Client: My target is the flagellar secretion chaperone FliS: MSTQAQLRSRYAREAVTTATPAQLVVMLYDRFLKDLSTAETALGSNDIAASHSSLMHAQEIVRELRSSLDTSIWKEGESLARLYDWVLEELMAANLEKDATHVTNARDVMQPLRDTWAEVTRSGITGEK

My starting nanobody is: QVQLQESGGGLVQPGSSLRLSCAASGFTFSDYHMHWVRQAPGKGPEWVSIIMKGSDITIYATSVKGRFSISRDNPSKTLYLQMNSLRPEDSAVYYCARSRNFVLGPYDVEVIIDYRGQGTQVTVSS

A model of the two together, with the target as the first chain:
Amino acid sequence: MSTQAQLRSRYAREAVTTATPAQLVVMLYDRFLKDLSTAETALGSNDIAASHSSLMHAQEIVRELRSSLDTSIWKEGESLARLYDWVLEELMAANLEKDATHVTNARDVMQPLRDTWAEVTRSGITGEK
Amino acid sequence: QVQLQESGGGLVQPGSSLRLSCAASGFTFSDYHMHWVRQAPGKGPEWVSIIMKGSDITIYATSVKGRFSISRDNPSKTLYLQMNSLRPEDSAVYYCARSRNFVLGPYDVEVIIDYRGQGTQVTVSS
Repeated sequence: MSTQAQLRSRYAREAVTTATPAQLVVMLYDRFLKDLSTAETALGSNDIAASHSSLMHAQEIVRELRSSLDTSIWKEGESLARLYDWVLEELMAANLEKDATHVTNARDVMQPLRDTWAEVTRSGITGEK
Repeated sequence: QVQLQESGGGLVQPGSSLRLSCAASGFTFSDYHMHWVRQAPGKGPEWVSIIMKGSDITIYATSVKGRFSISRDNPSKTLYLQMNSLRPEDSAVYYCARSRNFVLGPYDVEVIIDYRGQGTQVTVSS
């Protein structure tokens, strides 16, 4: 086995063994949902600086999730990418218009996705696929 | 040639603080998510924290949240882990690691660590 083959084997093994990657995604979703709650409170109290900061941070999370999709593996990833794009548009609108309705719209989509990833996490951790 | 070099470990008493550093070279540091992973003797690797590329969003394992703080300095290509209120169960070899993207599939999620350093030993004992 060549040195390059040995290195590739180690990287592949570390990818399988070093992370609970679905837990990381669920944690990222939970951080996003917390940012939305912070934004709703800030919008309700007209705290422009807090609402801007929370909404920008939430948008950064969605951009990261979107860039993590590998649509070459699965076609449904393209639909999820479009959904993330829509969520980004809602969050930009919430920030520009100072309107919490857009935050509610984003939560209504992202909460069920978080719950779905939490279910996938339990399945992936157990190895029952 | 990619290198990640951890430093700052040592032997400390419970309740102490340590600051770990990781010097990176041979790649565009700002293009990568950076992680701390730890491994205690006889146990598998335990993910500790990530700081994301671009946004510097930080996420922590429940076991360390509130006590540890991850940070990065892209100009100096350095990753840090500030560890406060250390406990004996924090004793481990701490590794700096990088990943480009998560891989989100229909039935699983992967974080591909394509390089990690040699590690630095942290020992917390009374």

How does it sit?

Consultant: Every structure, gain, loss and neutral effect here is a computational estimate rather than a measurement. Numbering is sequential along each chain, not an antibody scheme. The binder's CDR1 hydrogen-bonds to FliS Glu64, CDR2 lies against a patch including FliS Met27, Leu28 and Ile61, and CDR3 covers FliS Pro21, Val25, Ser68 and Trp117. The framework also makes contact.

Client: In CDR3, Leu104 touches FliS Ser68 and Leu69, with a backbone hydrogen bond to Ser68. Does binding get worse or better with L104V?

Consultant: Most likely neither. Valine is modelled against FliS Leu69, Trp74 and Trp117, perhaps offsetting the lost hydrogen bond.

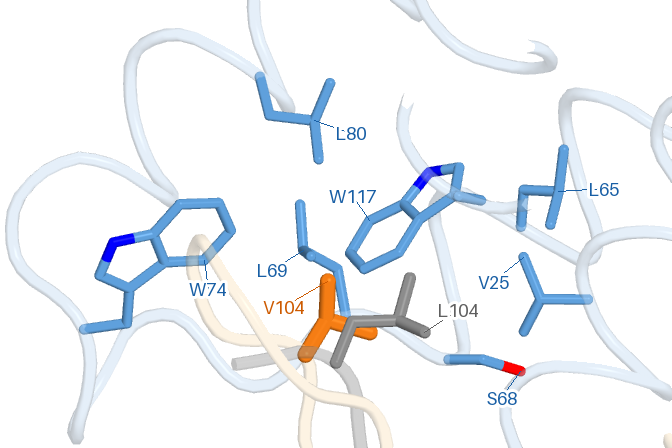
L104V near FliS Ser68, Leu69 and Trp117, with the old side chain gray, the new orange and target residues blue. Here and below, any dashes link polar atoms that lie close in one sampled model; the text goes by what most predictions agree on, which may be fewer bonds.

Client: CDR3's Asn101 only grazes FliS Ser67. Weaker or stronger with N101D?

Consultant: Neither, by prediction. Aspartate sits near the similarly charged FliS Glu64, apparently at little cost. The starting sequence remains the working design.

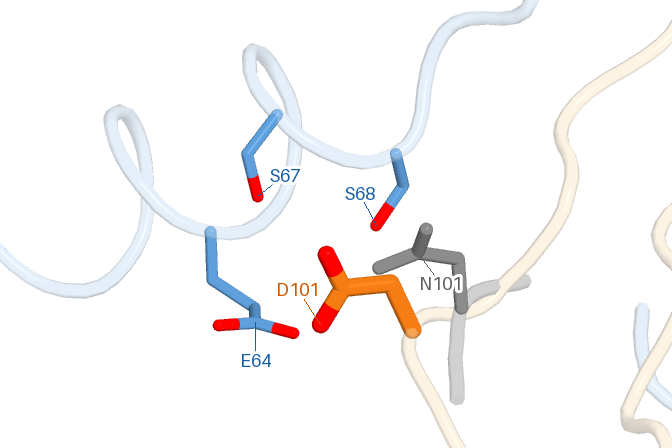
N101D near FliS Glu64, Ser67 and Ser68.

Client: CDR3's Val109 nestles against FliS Pro21, Ala22, Val25 and Trp117. Does V109E improve binding, or is it a liability?

Consultant: It's a predicted liability. This mutant cannot be placed reliably, but a charge probably suits that nonpolar patch poorly.

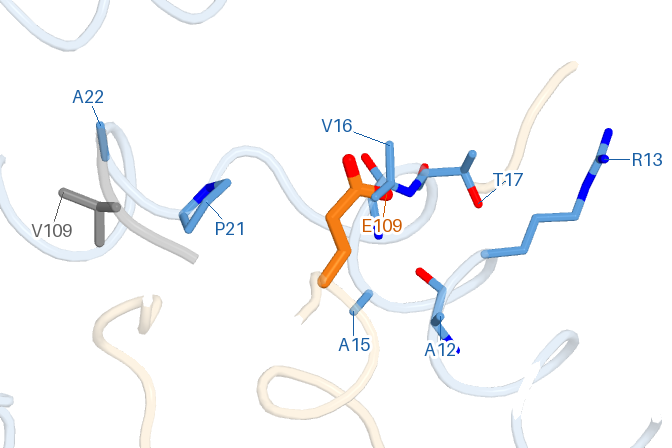
V109E laid onto the earlier pose, near FliS Val16, Pro21 and Ala22.

Client: In CDR2, Ile59 contacts FliS Met27, Leu28 and Arg31. Is I59N favourable or unfavourable?

Consultant: Favourable in the model, so it enters the working design. Asparagine touches FliS Leu24 and Met27, and the pose shifts. Binder Trp47 leaves those residues for FliS Val16, while binder Ile50 and Met52 reach FliS Leu24. The gain may reflect this reseating more than asparagine's own chemistry.

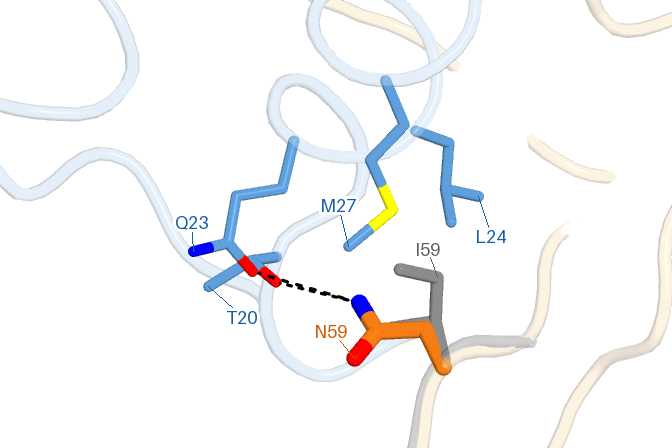
I59N near FliS Leu24 and Met27, with the old binder laid onto the new pose.

Client: Binder Leu104 now touches FliS Trp117 as well as Ser68 and Leu69. What's the likely effect of L104V here?

Consultant: No real change is expected. Valine keeps those contacts in a shifted pose and adds a backbone hydrogen bond to FliS Asp70. Either aliphatic residue seems adequate, and leucine stays.

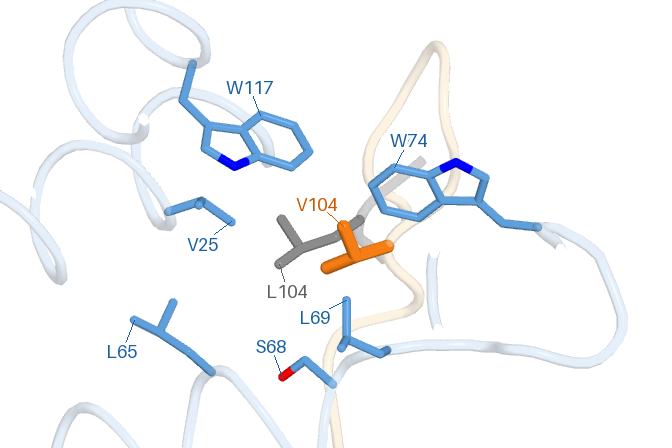
L104V beside FliS Ser68, Leu69 and Trp117.

Client: Binder Val109 still meets FliS Pro21, Ala22, Val25 and Trp117. Is binding worse or better with V109A?

Consultant: Worse, by prediction. The pose moves and alanine retains only FliS Pro21 and Trp117, suggesting it is too small to fill the site.

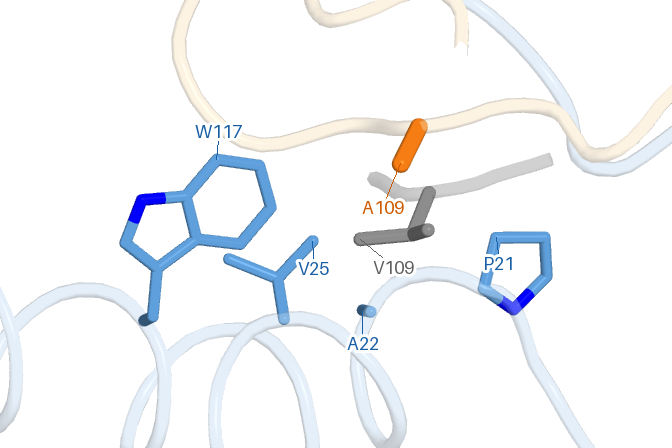
V109A beside FliS Pro21, Ala22, Val25 and Trp117.

Client: Weaker or stronger with V109T, against that same patch?

Consultant: Weaker, as computed. Threonine keeps FliS Pro21 and Val25 but loses Ala22 and Trp117. It is nearly valine's shape, so the likely problem is a hydroxyl in nonpolar surroundings.

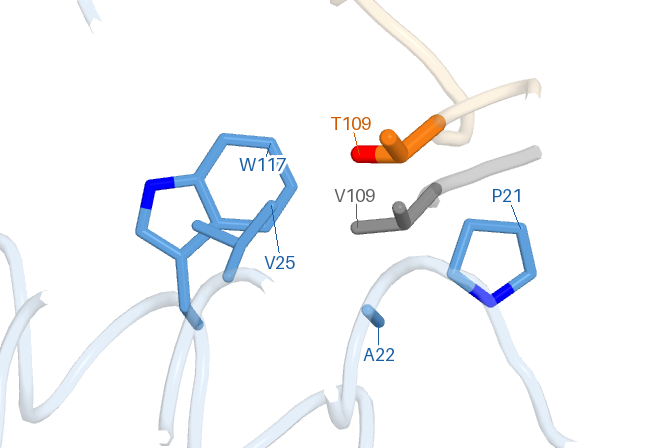
V109T beside FliS Pro21, Ala22, Val25 and Trp117.

Client: Does V109Y improve binding there, or is it a liability?

Consultant: A liability is predicted. No dependable pose emerges, so crowding by the large ring is only a plausible explanation.

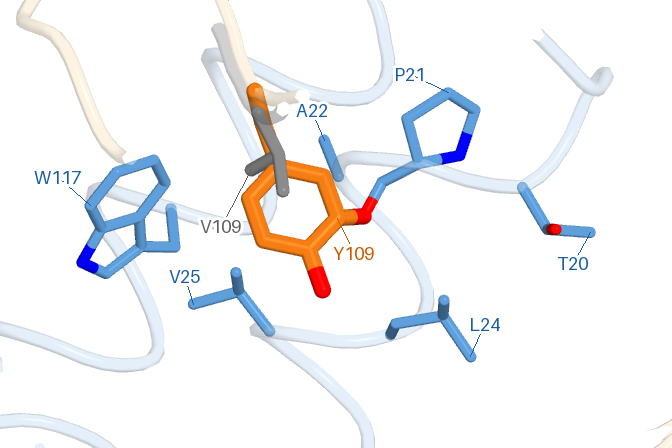
V109Y near FliS Pro21, Leu24, Val25 and Trp117.

Client: State whether V109P, at the same site, is favourable or unfavourable.

Consultant: Neither; it looks neutral in the model. Proline holds FliS Pro21, Ala22 and Trp117, and binder Leu104 gains a backbone hydrogen bond to FliS Asp70. A compact nonpolar ring apparently substitutes adequately, though the working design keeps valine.

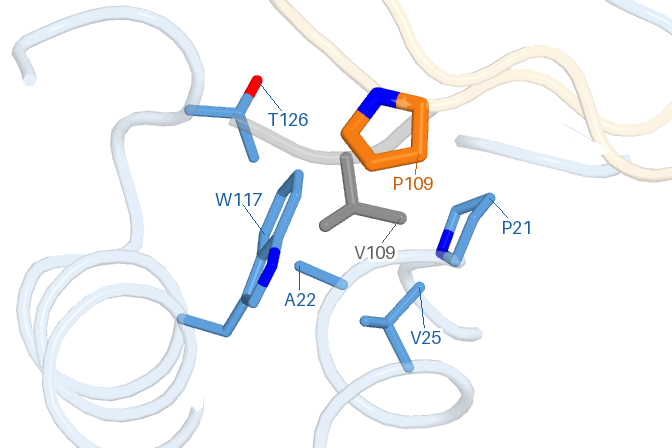
V109P near FliS Pro21, Ala22 and Trp117.

Client: CDR3's Ile112 just brushes FliS Arg13. What's the likely effect of I112M?

Consultant: Little predicted change. Methionine reaches FliS Ala12 as the pose shifts, while binder Trp47 loses FliS Val16, possibly an even trade. Isoleucine stays.

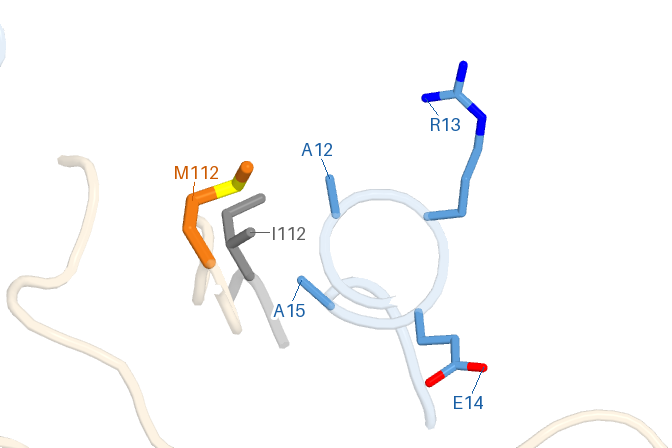
I112M near FliS Ala12 and Arg13.

Client: Its neighbour Ile113 rests on FliS Val16. Does binding get worse or better with I113S?

Consultant: Worse, the model suggests. Serine scarcely reaches FliS Ala12 and Val16, so the replacement probably sacrifices a useful hydrophobic contact.

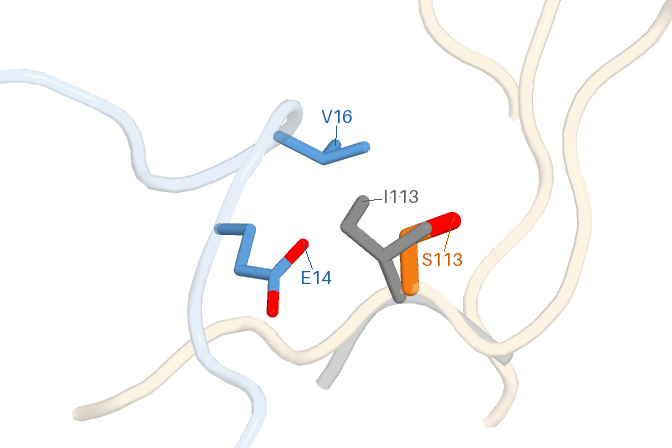
I113S near FliS Glu14 and Val16.

Client: CDR2's Ile57 lies against FliS Met27, Leu28 and Arg31. Weaker or stronger with I57T?

Consultant: Predicted weaker. Threonine keeps only FliS Leu28, and binder Trp47 loses FliS Val16. The smaller, more polar side chain seems to cover this surface less well.

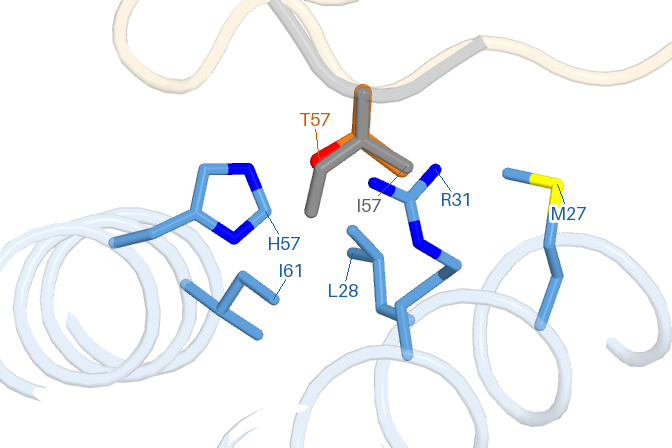
I57T near FliS Met27, Leu28 and Arg31, with the old binder laid onto the new pose.

Client: In CDR1, His33 hydrogen-bonds to FliS Glu64. Is H33F an improvement or a liability?

Consultant: A computed liability. Phenylalanine only skims FliS Glu64 and Ser68, and its ring cannot supply that hydrogen bond. New contacts elsewhere, including binder Asp56 with FliS His57, apparently fail to compensate.

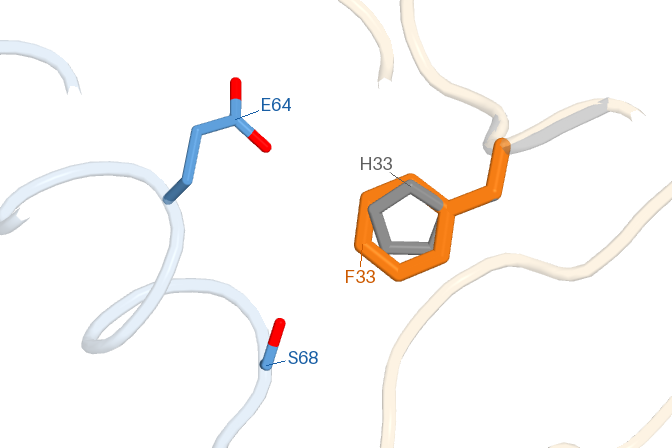
H33F near FliS Glu64 and Ser68, with the old binder laid onto the new pose.

Client: Back at binder Ile113, which contacts FliS Val16, is I113N favourable or unfavourable?

Consultant: Unfavourable by prediction, with no trustworthy pose to inspect. As with serine, a polar residue may be a poor partner for that valine.

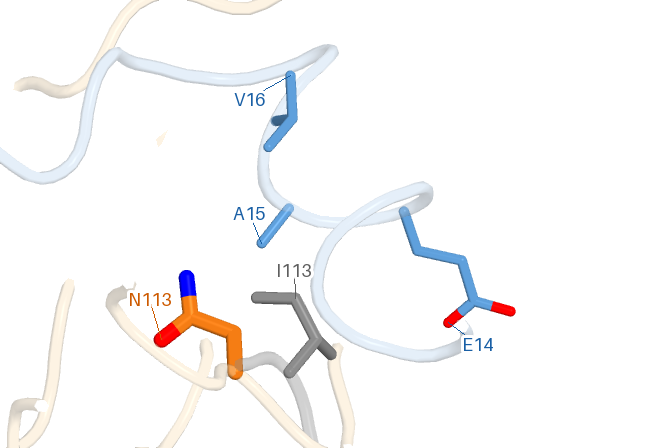
I113N near FliS Glu14, Ala15 and Val16.

Client: CDR3's Asp108 makes only glancing contact with FliS Trp117. What's the likely effect of D108G?

Consultant: A predicted gain, and it joins the working design. Glycine's backbone hydrogen-bonds to FliS Gln4, and the pose shifts. Binder Val103 reaches FliS Leu7 and Tyr11, while binder Met52 and Asn59 leave FliS Leu24. Greater backbone freedom or removal of the charge may let the loop settle differently.

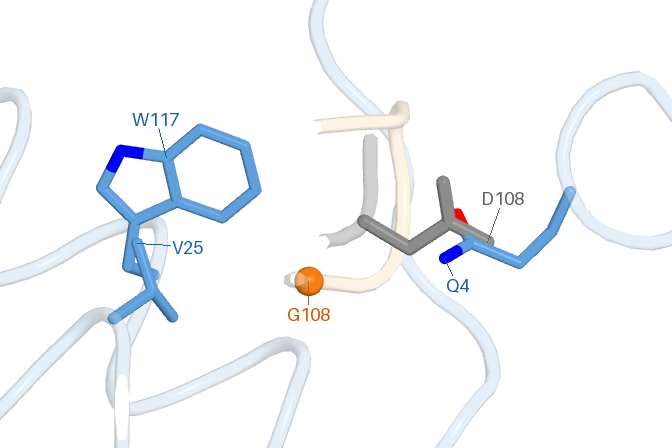
D108G near FliS Gln4, Val25 and Trp117, with the old binder laid onto the new pose.

Client: Binder Asn59 now touches only FliS Met27. Is binding worse or better with the reversal, N59I?

Consultant: Better, as modelled, so isoleucine returns to the working design. It covers FliS Met27 and Leu28, while binder Trp47 gains a backbone hydrogen bond with FliS Ala19 and binder Leu104 reaches FliS Tyr84. Since asparagine is preferred before D108G, the choice here seems to depend on how the binder sits.

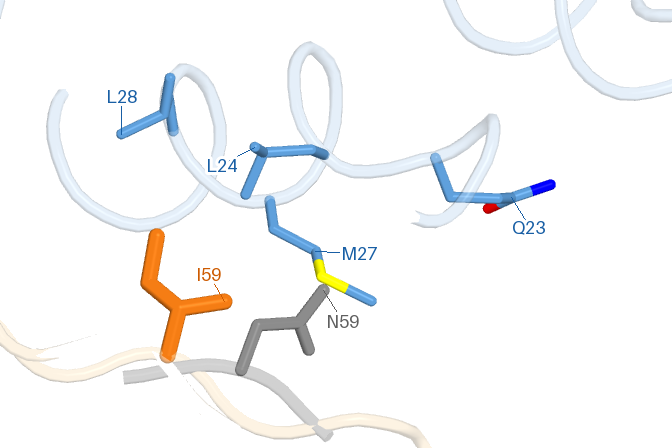
N59I near FliS Leu24, Met27 and Leu28.

Client: Binder Val109 now sits against FliS Leu24 and Val25. Weaker or stronger with V109F?

Consultant: Weaker, by prediction. Phenylalanine additionally reaches FliS Leu28 and Leu65, but binder Phe102 loses FliS Leu28 and Glu64, and binder Ile57 loses FliS Arg31. The ring may win its contacts by displacing other side chains.

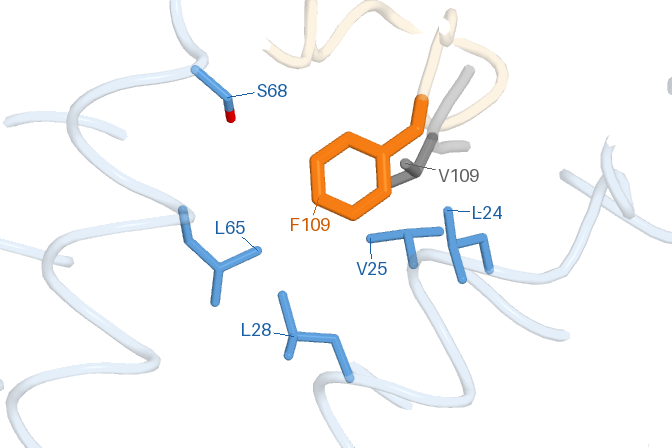
V109F among FliS Leu24, Val25, Leu28 and Leu65.

Client: Which design comes out best overall?

Consultant: The one with Gly108 and the restored Ile59: QVQLQESGGGLVQPGSSLRLSCAASGFTFSDYHMHWVRQAPGKGPEWVSIIMKGSDITIYATSVKGRFSISRDNPSKTLYLQMNSLRPEDSAVYYCARSRNFVLGPYGVEVIIDYRGQGTQVTVSS

D108G is its only net replacement, yet it is predicted to bind far better than the start. Confidence in its modelled interface is moderate.

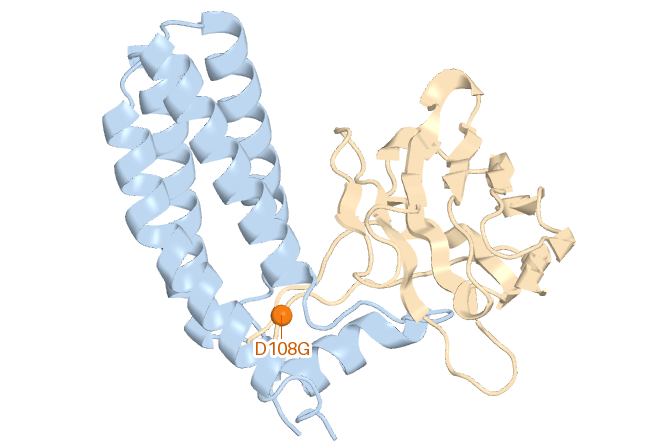
The final complex, with FliS pale blue, the binder pale orange and the changed position, D108G, as orange spheres.

Client: What does this target want from a binder?

Consultant: The predictions favour a CDR3 that combines hydrophobic packing with backbone hydrogen bonds. Binder Tyr107 and Gly108 bond to FliS Gln4, binder Leu104 to FliS Ser68, and binder Ile113 to FliS Val16. On the binder, they favour glycine over aspartate at 108, a compact nonpolar residue at 109, isoleucine at 57 and 113, and histidine at 33 to pair with FliS Glu64. With Gly108 present, isoleucine also suits 59. Positions 101, 104 and 112 tolerate the conservative replacements tried, at least before D108G.

They argue against charged, polar, tiny or aromatic side chains at 109, smaller polar ones at 57 and 113, and giving up the hydrogen bond at 33.